# A nanobody against a YCII-related domain, mutation by mutation

A loop glutamine stands out at this site on a YCII-related domain-containing protein from Paenibacillus, hydrogen bonding with both CDR1 and CDR2 of the starting nanobody. All structures and binding outcomes here are computed predictions, and none comes from an experiment.

Target: MSDKQEFIYVIRLQPAYVDRSTWTDRENTIVEEHFQYLLQLKEAGELILAGRTETYDEKTFGIVILRVDNELEARLIMEQDPAVSSQLMISELYPYRIAVM

Starting nanobody: EVQLVESGGGVVQPGGSLRLSCAASGFTFSRYVMYWYRQAAGIERELIASILSSGITKYVDSVKGRFTISRDNSENTMYLQMNSLRAEDTGLYYCATATVSGGELRIVWGQGTLVTVSS

In silico complex, binder last:
């Protein structure tokens, strides 16, 4: 059994992008790339769960729960997420423990 | 400690220009999206402009074409060039950046610099 560790990163829209009515093709494309990135993480066995709240205001946030070898790997995954690297969203990574599934 | 210090505010006639500066310290400035907000009396602070690390900018309609946000990452400084100023541009102007702490969005503010546009 591998000694995988669990991590969560939280993503929130930058203040400039909370109002989706102001989005252009750029922002819409980034979100599509983000979804494809999450699918790739799932295929690689690194993604446990990803989701977002279904509010349409500044309270909206997403989560991505990972199972990977170490914190460095988790941080690289978070930083390479198109939503994060494009600065559409701001993120923070935490070590995590899944209590119930 | 993150610190943001605005300067360059003053009194100007309608149609005039001002250039605001924001000196940043206590964080890796070049890695953060930077913001200008403004606040007129009795009104909530309004986001008016943003600039990404890459230099990509975004403006609210009321300032688009008149205001230009820019940054100098080597000097840890952001700027707001304000042209064609109008009386409704009067207010306190804040430099800001955003972080996530404890899973929540936190905005870090400067003290503000006053811009008064009056005839």

Numbering runs sequentially along each chain, without an antibody scheme. The glutamine is target Gln87. The binder also covers the target's Gln14–Tyr17 loop, while CDR3 reaches strands carrying Arg12, Ile90 and Tyr94. Each design is made from the template, meaning the best design so far.

## Design 1: L52W

Binder Leu52, in CDR2, only grazes target Tyr17, Arg26, Ser86 and Gln87. What's the likely effect of L52W?

Likely no real change, so the template stays. Tryptophan contacts those residues plus target Ile30 and Leu88, and hydrogen bonds to Tyr17, while binder Tyr35 loses target Ala16. The cost of fitting a bulky ring may offset the added contacts.

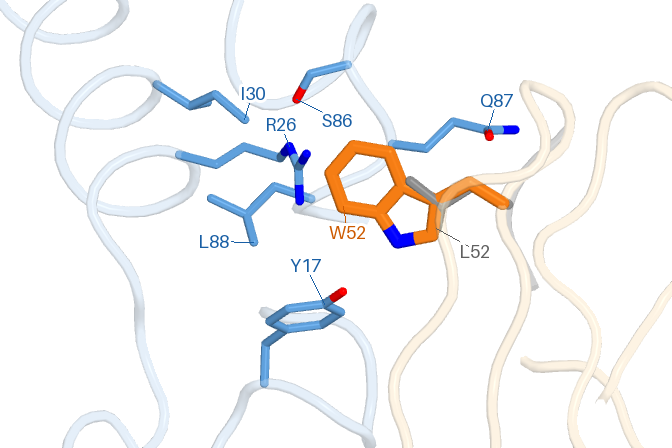
L52W near target Tyr17, Arg26 and Gln87, with the old side chain gray, the new one orange and target residues blue. The close-ups each come from a single predicted structure, whose polar contacts are dashed; the text follows the consensus of the predictions, so the two can differ.

## Design 2: L52N

L52N makes the same lightly engaged leucine a polar residue. Is this an improvement over the template?

No, it's predicted to be on par, and leucine stays. Asparagine skims target Arg26, Ser86 and Gln87, suggesting that one marginal contact has replaced another.

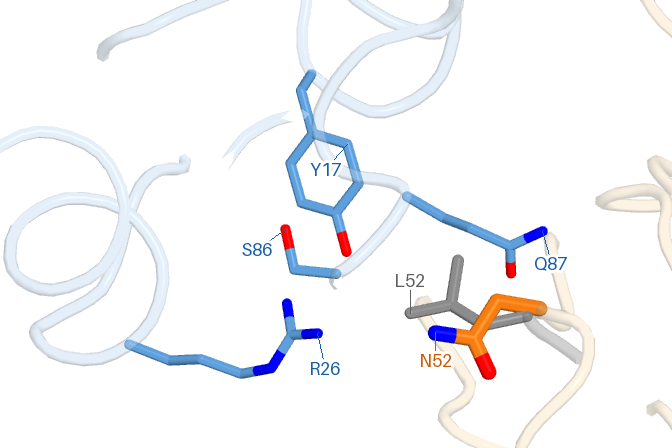
L52N beside target Tyr17, Arg26, Ser86 and Gln87.

## Design 3: V100F

Binder Val100, in CDR3, rests against target Ile90 and Glu92. Would you expect V100F to help the binder engage?

Yes, it is expected to help, and this becomes the template. Phenylalanine adds target Val10, Arg12 and Ser91, probably burying more nonpolar strand surface. Binder Leu105 also gains target Arg12, while binder Lys58 loses target Tyr17.

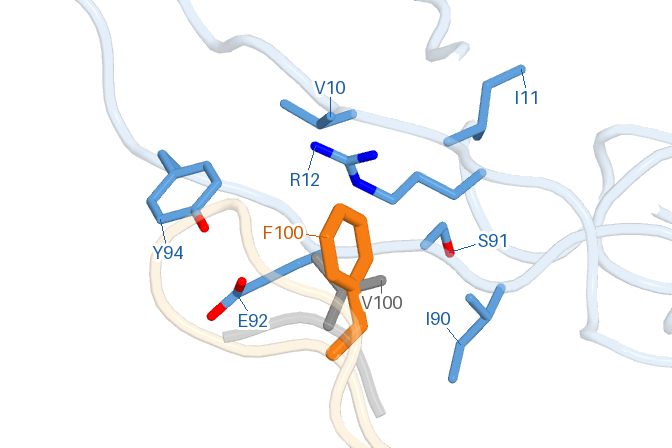
V100F with target Val10, Arg12, Ile90 and Glu92.

## Design 4: A98P

Binder Ala98, in CDR3, touches target Pro15. What's the likely effect of A98P?

Likely a large loss in binding, so alanine stays. No reliable bound arrangement emerges. Proline restricts the backbone and removes its amide hydrogen, which may distort CDR3.

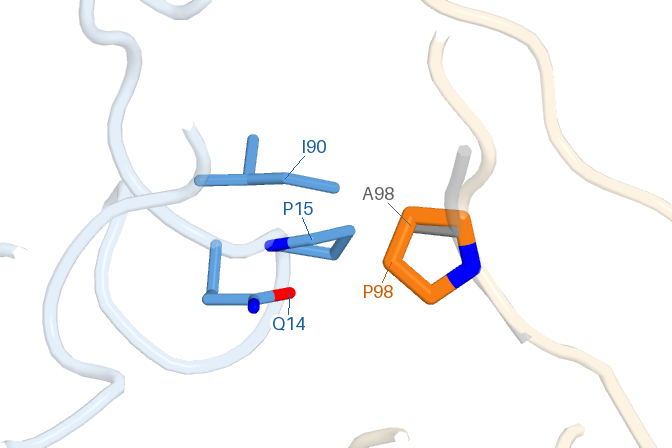
A98P overlaid on the template's pose, near target Gln14, Pro15 and Ile90.

## Design 5: K58F

Binder Lys58, in CDR2, hydrogen bonds to target Thr22 and the backbone of target Ala16. Does K58F improve on the template?

No, it's predicted to be a big step backward and is dropped. The binder cannot be placed with confidence, plausibly because a phenyl ring can supply neither hydrogen bond.

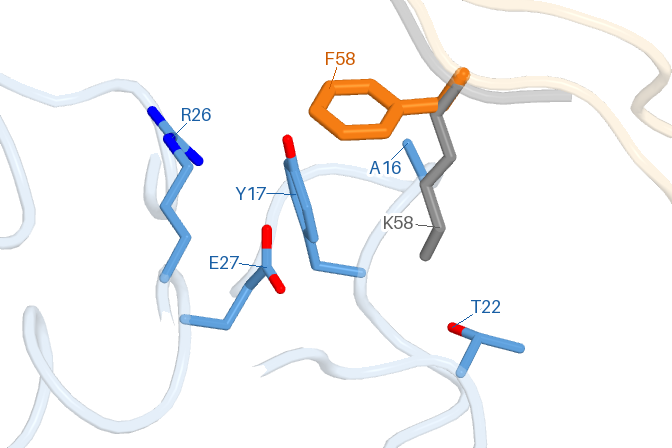
K58F overlaid on the template's pose, near target Ala16, Tyr17 and Thr22.

## Design 6: S53L

Binder Ser53, in CDR2, hydrogen bonds to target Gln87 through both backbone and side chain. Would you expect S53L to help engagement?

No, it is expected to hinder engagement severely, and serine stays. The modelled complex is unreliable. Leucine removes the hydroxyl and may also crowd the glutamine.

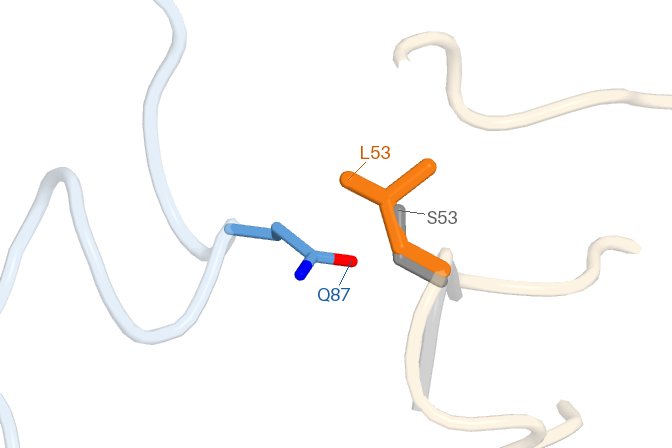
S53L beside target Gln87.

## Design 7: V33I

Binder Val33, in CDR1, nestles against target Gln14 and Gln87. What's the likely effect of V33I?

Likely a steep loss in binding, so valine stays. No convincing binding mode appears. Isoleucine adds just one carbon, which suggests a tight space.

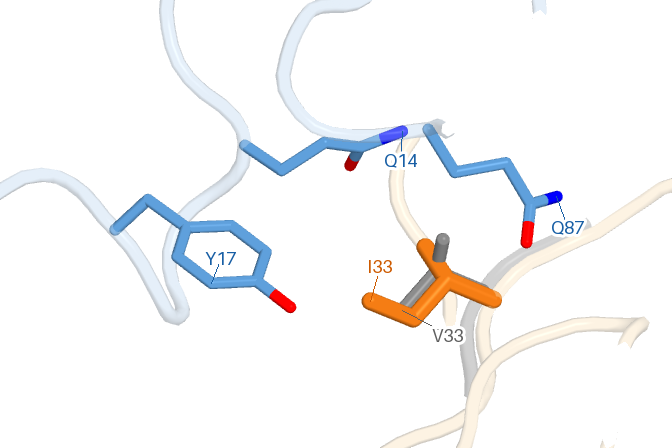
V33I with target Gln14, Tyr17 and Gln87.

## Design 8: F100K

Binder Phe100 covers target Val10, Arg12, Ile90, Ser91 and Glu92. Is the F100K variant an improvement?

No, it's a major predicted setback, and the template stands. Its position on the target is uncertain. Although Glu92 offers an opposite charge, lysine may be costly to bury beside Val10, Ile90 and the positive Arg12.

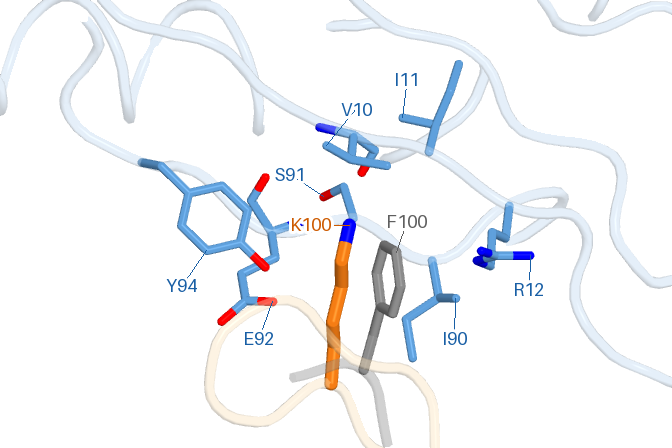
F100K overlaid on the template's pose, near target Arg12, Ile90 and Glu92.

## Design 9: K58H

K58H replaces the binder lysine that bonds to target Ala16 and Thr22. Would you expect it to help?

No, predicted engagement suffers badly, so lysine stays. No dependable pose is found. Histidine can hydrogen bond, but probably lacks the reach or steady positive charge of lysine.

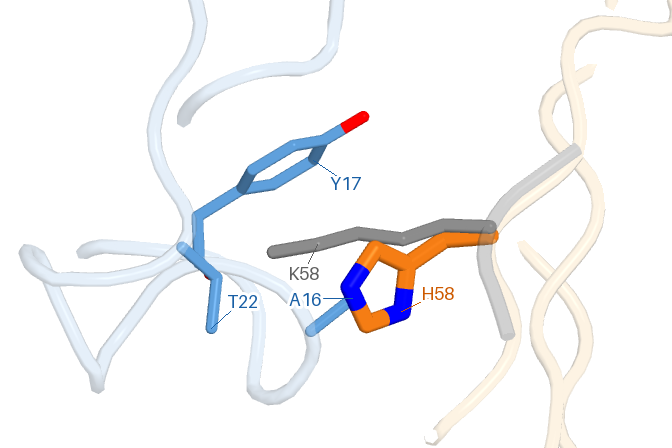
K58H beside target Ala16, Tyr17 and Thr22.

## Design 10: L105Q

Binder Leu105, in CDR3, leans on target Arg12 and Pro15. What's the likely effect of L105Q?

Likely a heavy loss in binding, and leucine is retained. The variant has no trustworthy placement. A polar amide may be a poor partner for proline's ring and arginine's hydrocarbon stem.

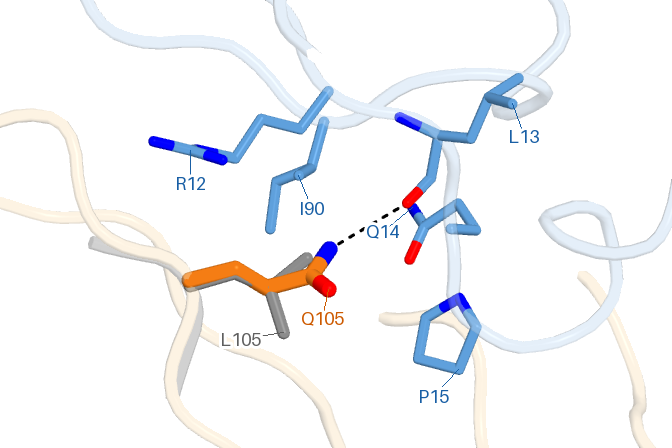
L105Q with target Arg12, Pro15 and Ile90.

## Design 11: V33N and Y35N

In CDR1, binder Val33 meets target Gln14 and Gln87, while binder Tyr35 hydrogen bonds to Gln14 and covers target Pro15 and Ala16. Do V33N and Y35N together improve on the template?

No, the pair is predicted to be far worse and is discarded. The complex is left unresolved. Lost nonpolar contact could be responsible, but neither mutation can be blamed alone.

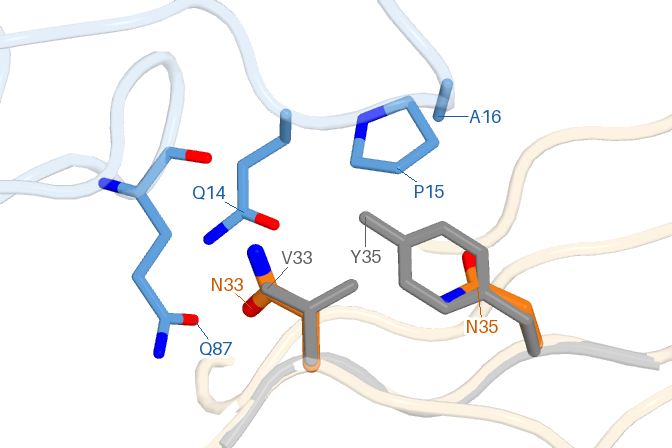
V33N and Y35N overlaid on the template's pose, near target Gln14, Pro15, Ala16 and Gln87.

## Design 12: Y35K and F100E

Binder Tyr35 holds the target's Gln14–Ala16 stretch, and binder Phe100 covers the strands around target Ile90. Would you expect Y35K with F100E to help?

No, they are expected to hinder engagement greatly, and neither is kept. No credible pose results. Both swap a ring for a charge that may be hard to bury, though their effects cannot be separated.

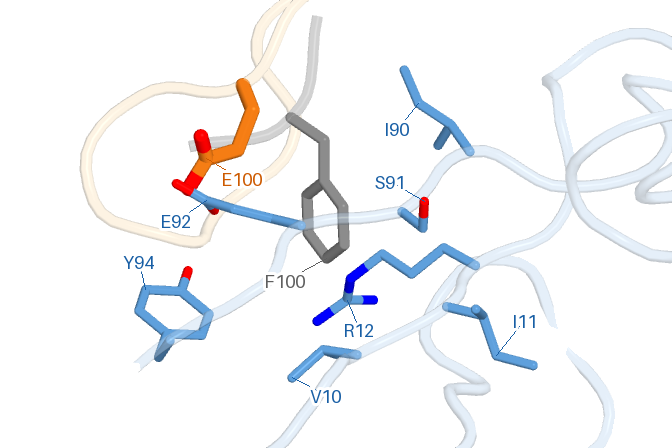
F100E overlaid on the template's pose, near target Val10, Arg12, Ile90 and Glu92.

## Design 13: V33G

V33G removes the binder side chain lying against target Gln14 and Gln87. What's the likely effect?

Likely a sharp loss in binding, so the template holds. The binder finds no well-defined seat. Glycine may leave a gap where isoleucine seems too large, implying a close size requirement.

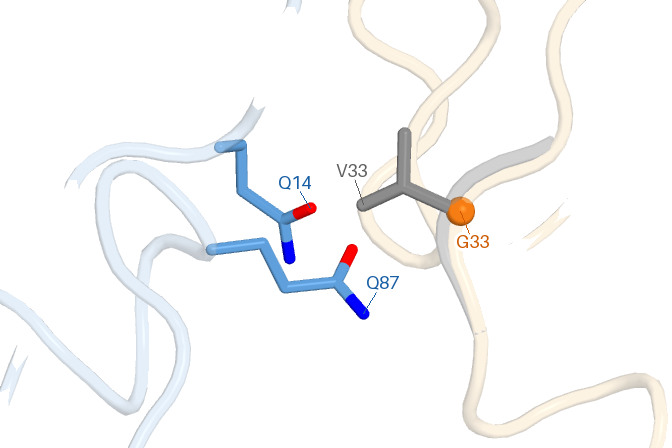
V33G overlaid on the template's pose, near target Gln14 and Gln87.

## Design 14: V33I and A98P

Binder Val33 contacts target Gln14 and Gln87, and binder Ala98 contacts target Pro15. Is combining V33I and A98P an improvement?

No, it's a predicted step backward and is set aside. Ile33 only brushes the glutamines, Pro98 meets target Ile90 instead of Pro15, and binder Tyr35 loses target Ala16. A looser hold on the loops may account for the decline, but the contacts don't explain why it is milder than with either mutation alone.

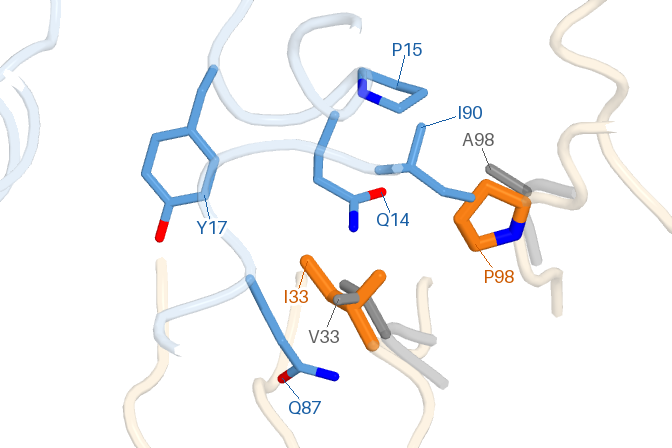
V33I and A98P with target Gln14, Pro15, Gln87 and Ile90.

## Design 15: T99K and F100I

In CDR3, binder Thr99 hardly reaches target Ile90, while binder Phe100 spans target Val10, Arg12 and Ile90–Glu92. Would you expect T99K with F100I to help?

Yes, they are expected to help, and both enter the template. Lys99 remains at the fringe of Ile90, while Ile100 keeps phenylalanine's contacts and adds target Ile11. Binder framework residue Leu47 picks up target Pro15. A branched side chain may fit the strands better, but neither mutation is tested alone.

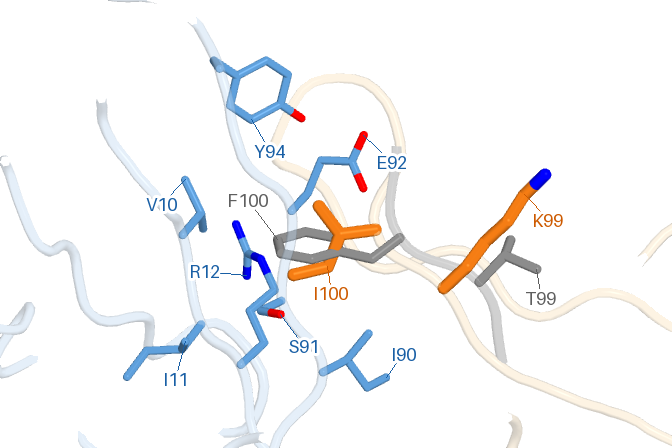
T99K and F100I with target Val10, Ile11, Arg12 and Ile90.

## Design 16: L52M

In this template, binder Leu52 lies against target Gln87. What's the likely effect of L52M?

Likely a gain in binding, and the mutation is kept. Methionine retains Gln87 and adds target Tyr17. Tryptophan also reaches Tyr17, without benefit in the starting design, so methionine's flexibility or the changed template may make the difference.

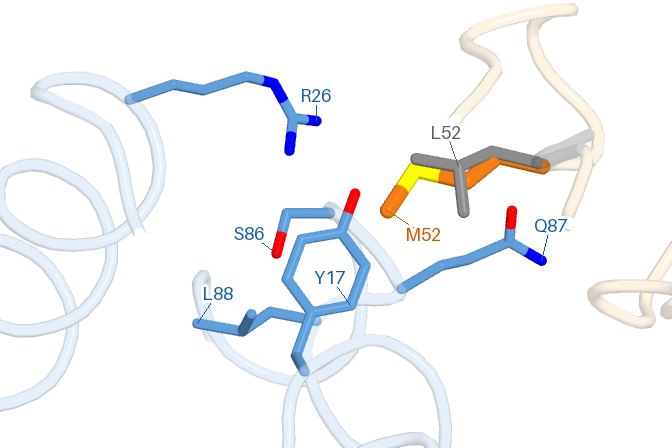
L52M with target Tyr17, Arg26 and Gln87.

## The resulting nanobody

The best design overall carries L52M, T99K and V100I. It is predicted to bind far better than the start, with moderate confidence in its modelled interface.

Final sequence: EVQLVESGGGVVQPGGSLRLSCAASGFTFSRYVMYWYRQAAGIERELIASIMSSGITKYVDSVKGRFTISRDNSENTMYLQMNSLRAEDTGLYYCATAKISGGELRIVWGQGTLVTVSS

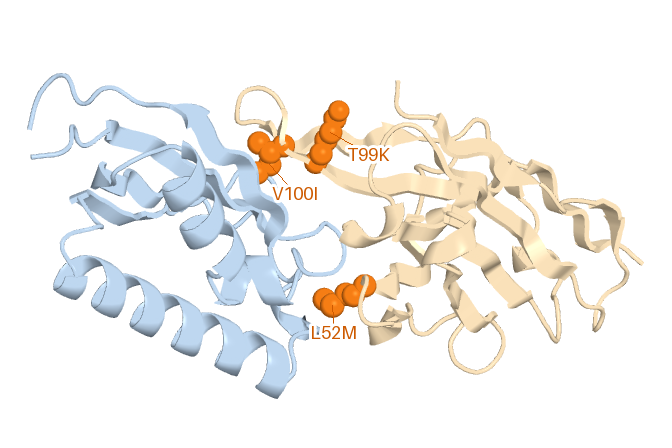
The final complex, with the target pale blue, the binder pale orange and side chains that differ from the start as orange spheres.

## What this target wants

The predictions favor hydrophobic CDR3 side chains: isoleucine or phenylalanine at binder position 100 over the strands around target Ile90, and Leu105 against target Arg12 and Pro15. Backbone hydrogen bonds from binder Arg31, Gly102 and Gly103 also appear in the final model, though no mutation probes them.

Around the target's loops, they favor the binder's snug Val33, small Ala98, hydrogen-bonding Ser53 and long, charged Lys58, with flexible methionine at the more tolerant position 52. Binder Tyr35 looks worth keeping, although it is changed only in pairs.

They argue against charge at binder position 100, polarity at 105, resizing 33, proline at 98, and replacing the hydrogen-bonding side chains at 53 and 58.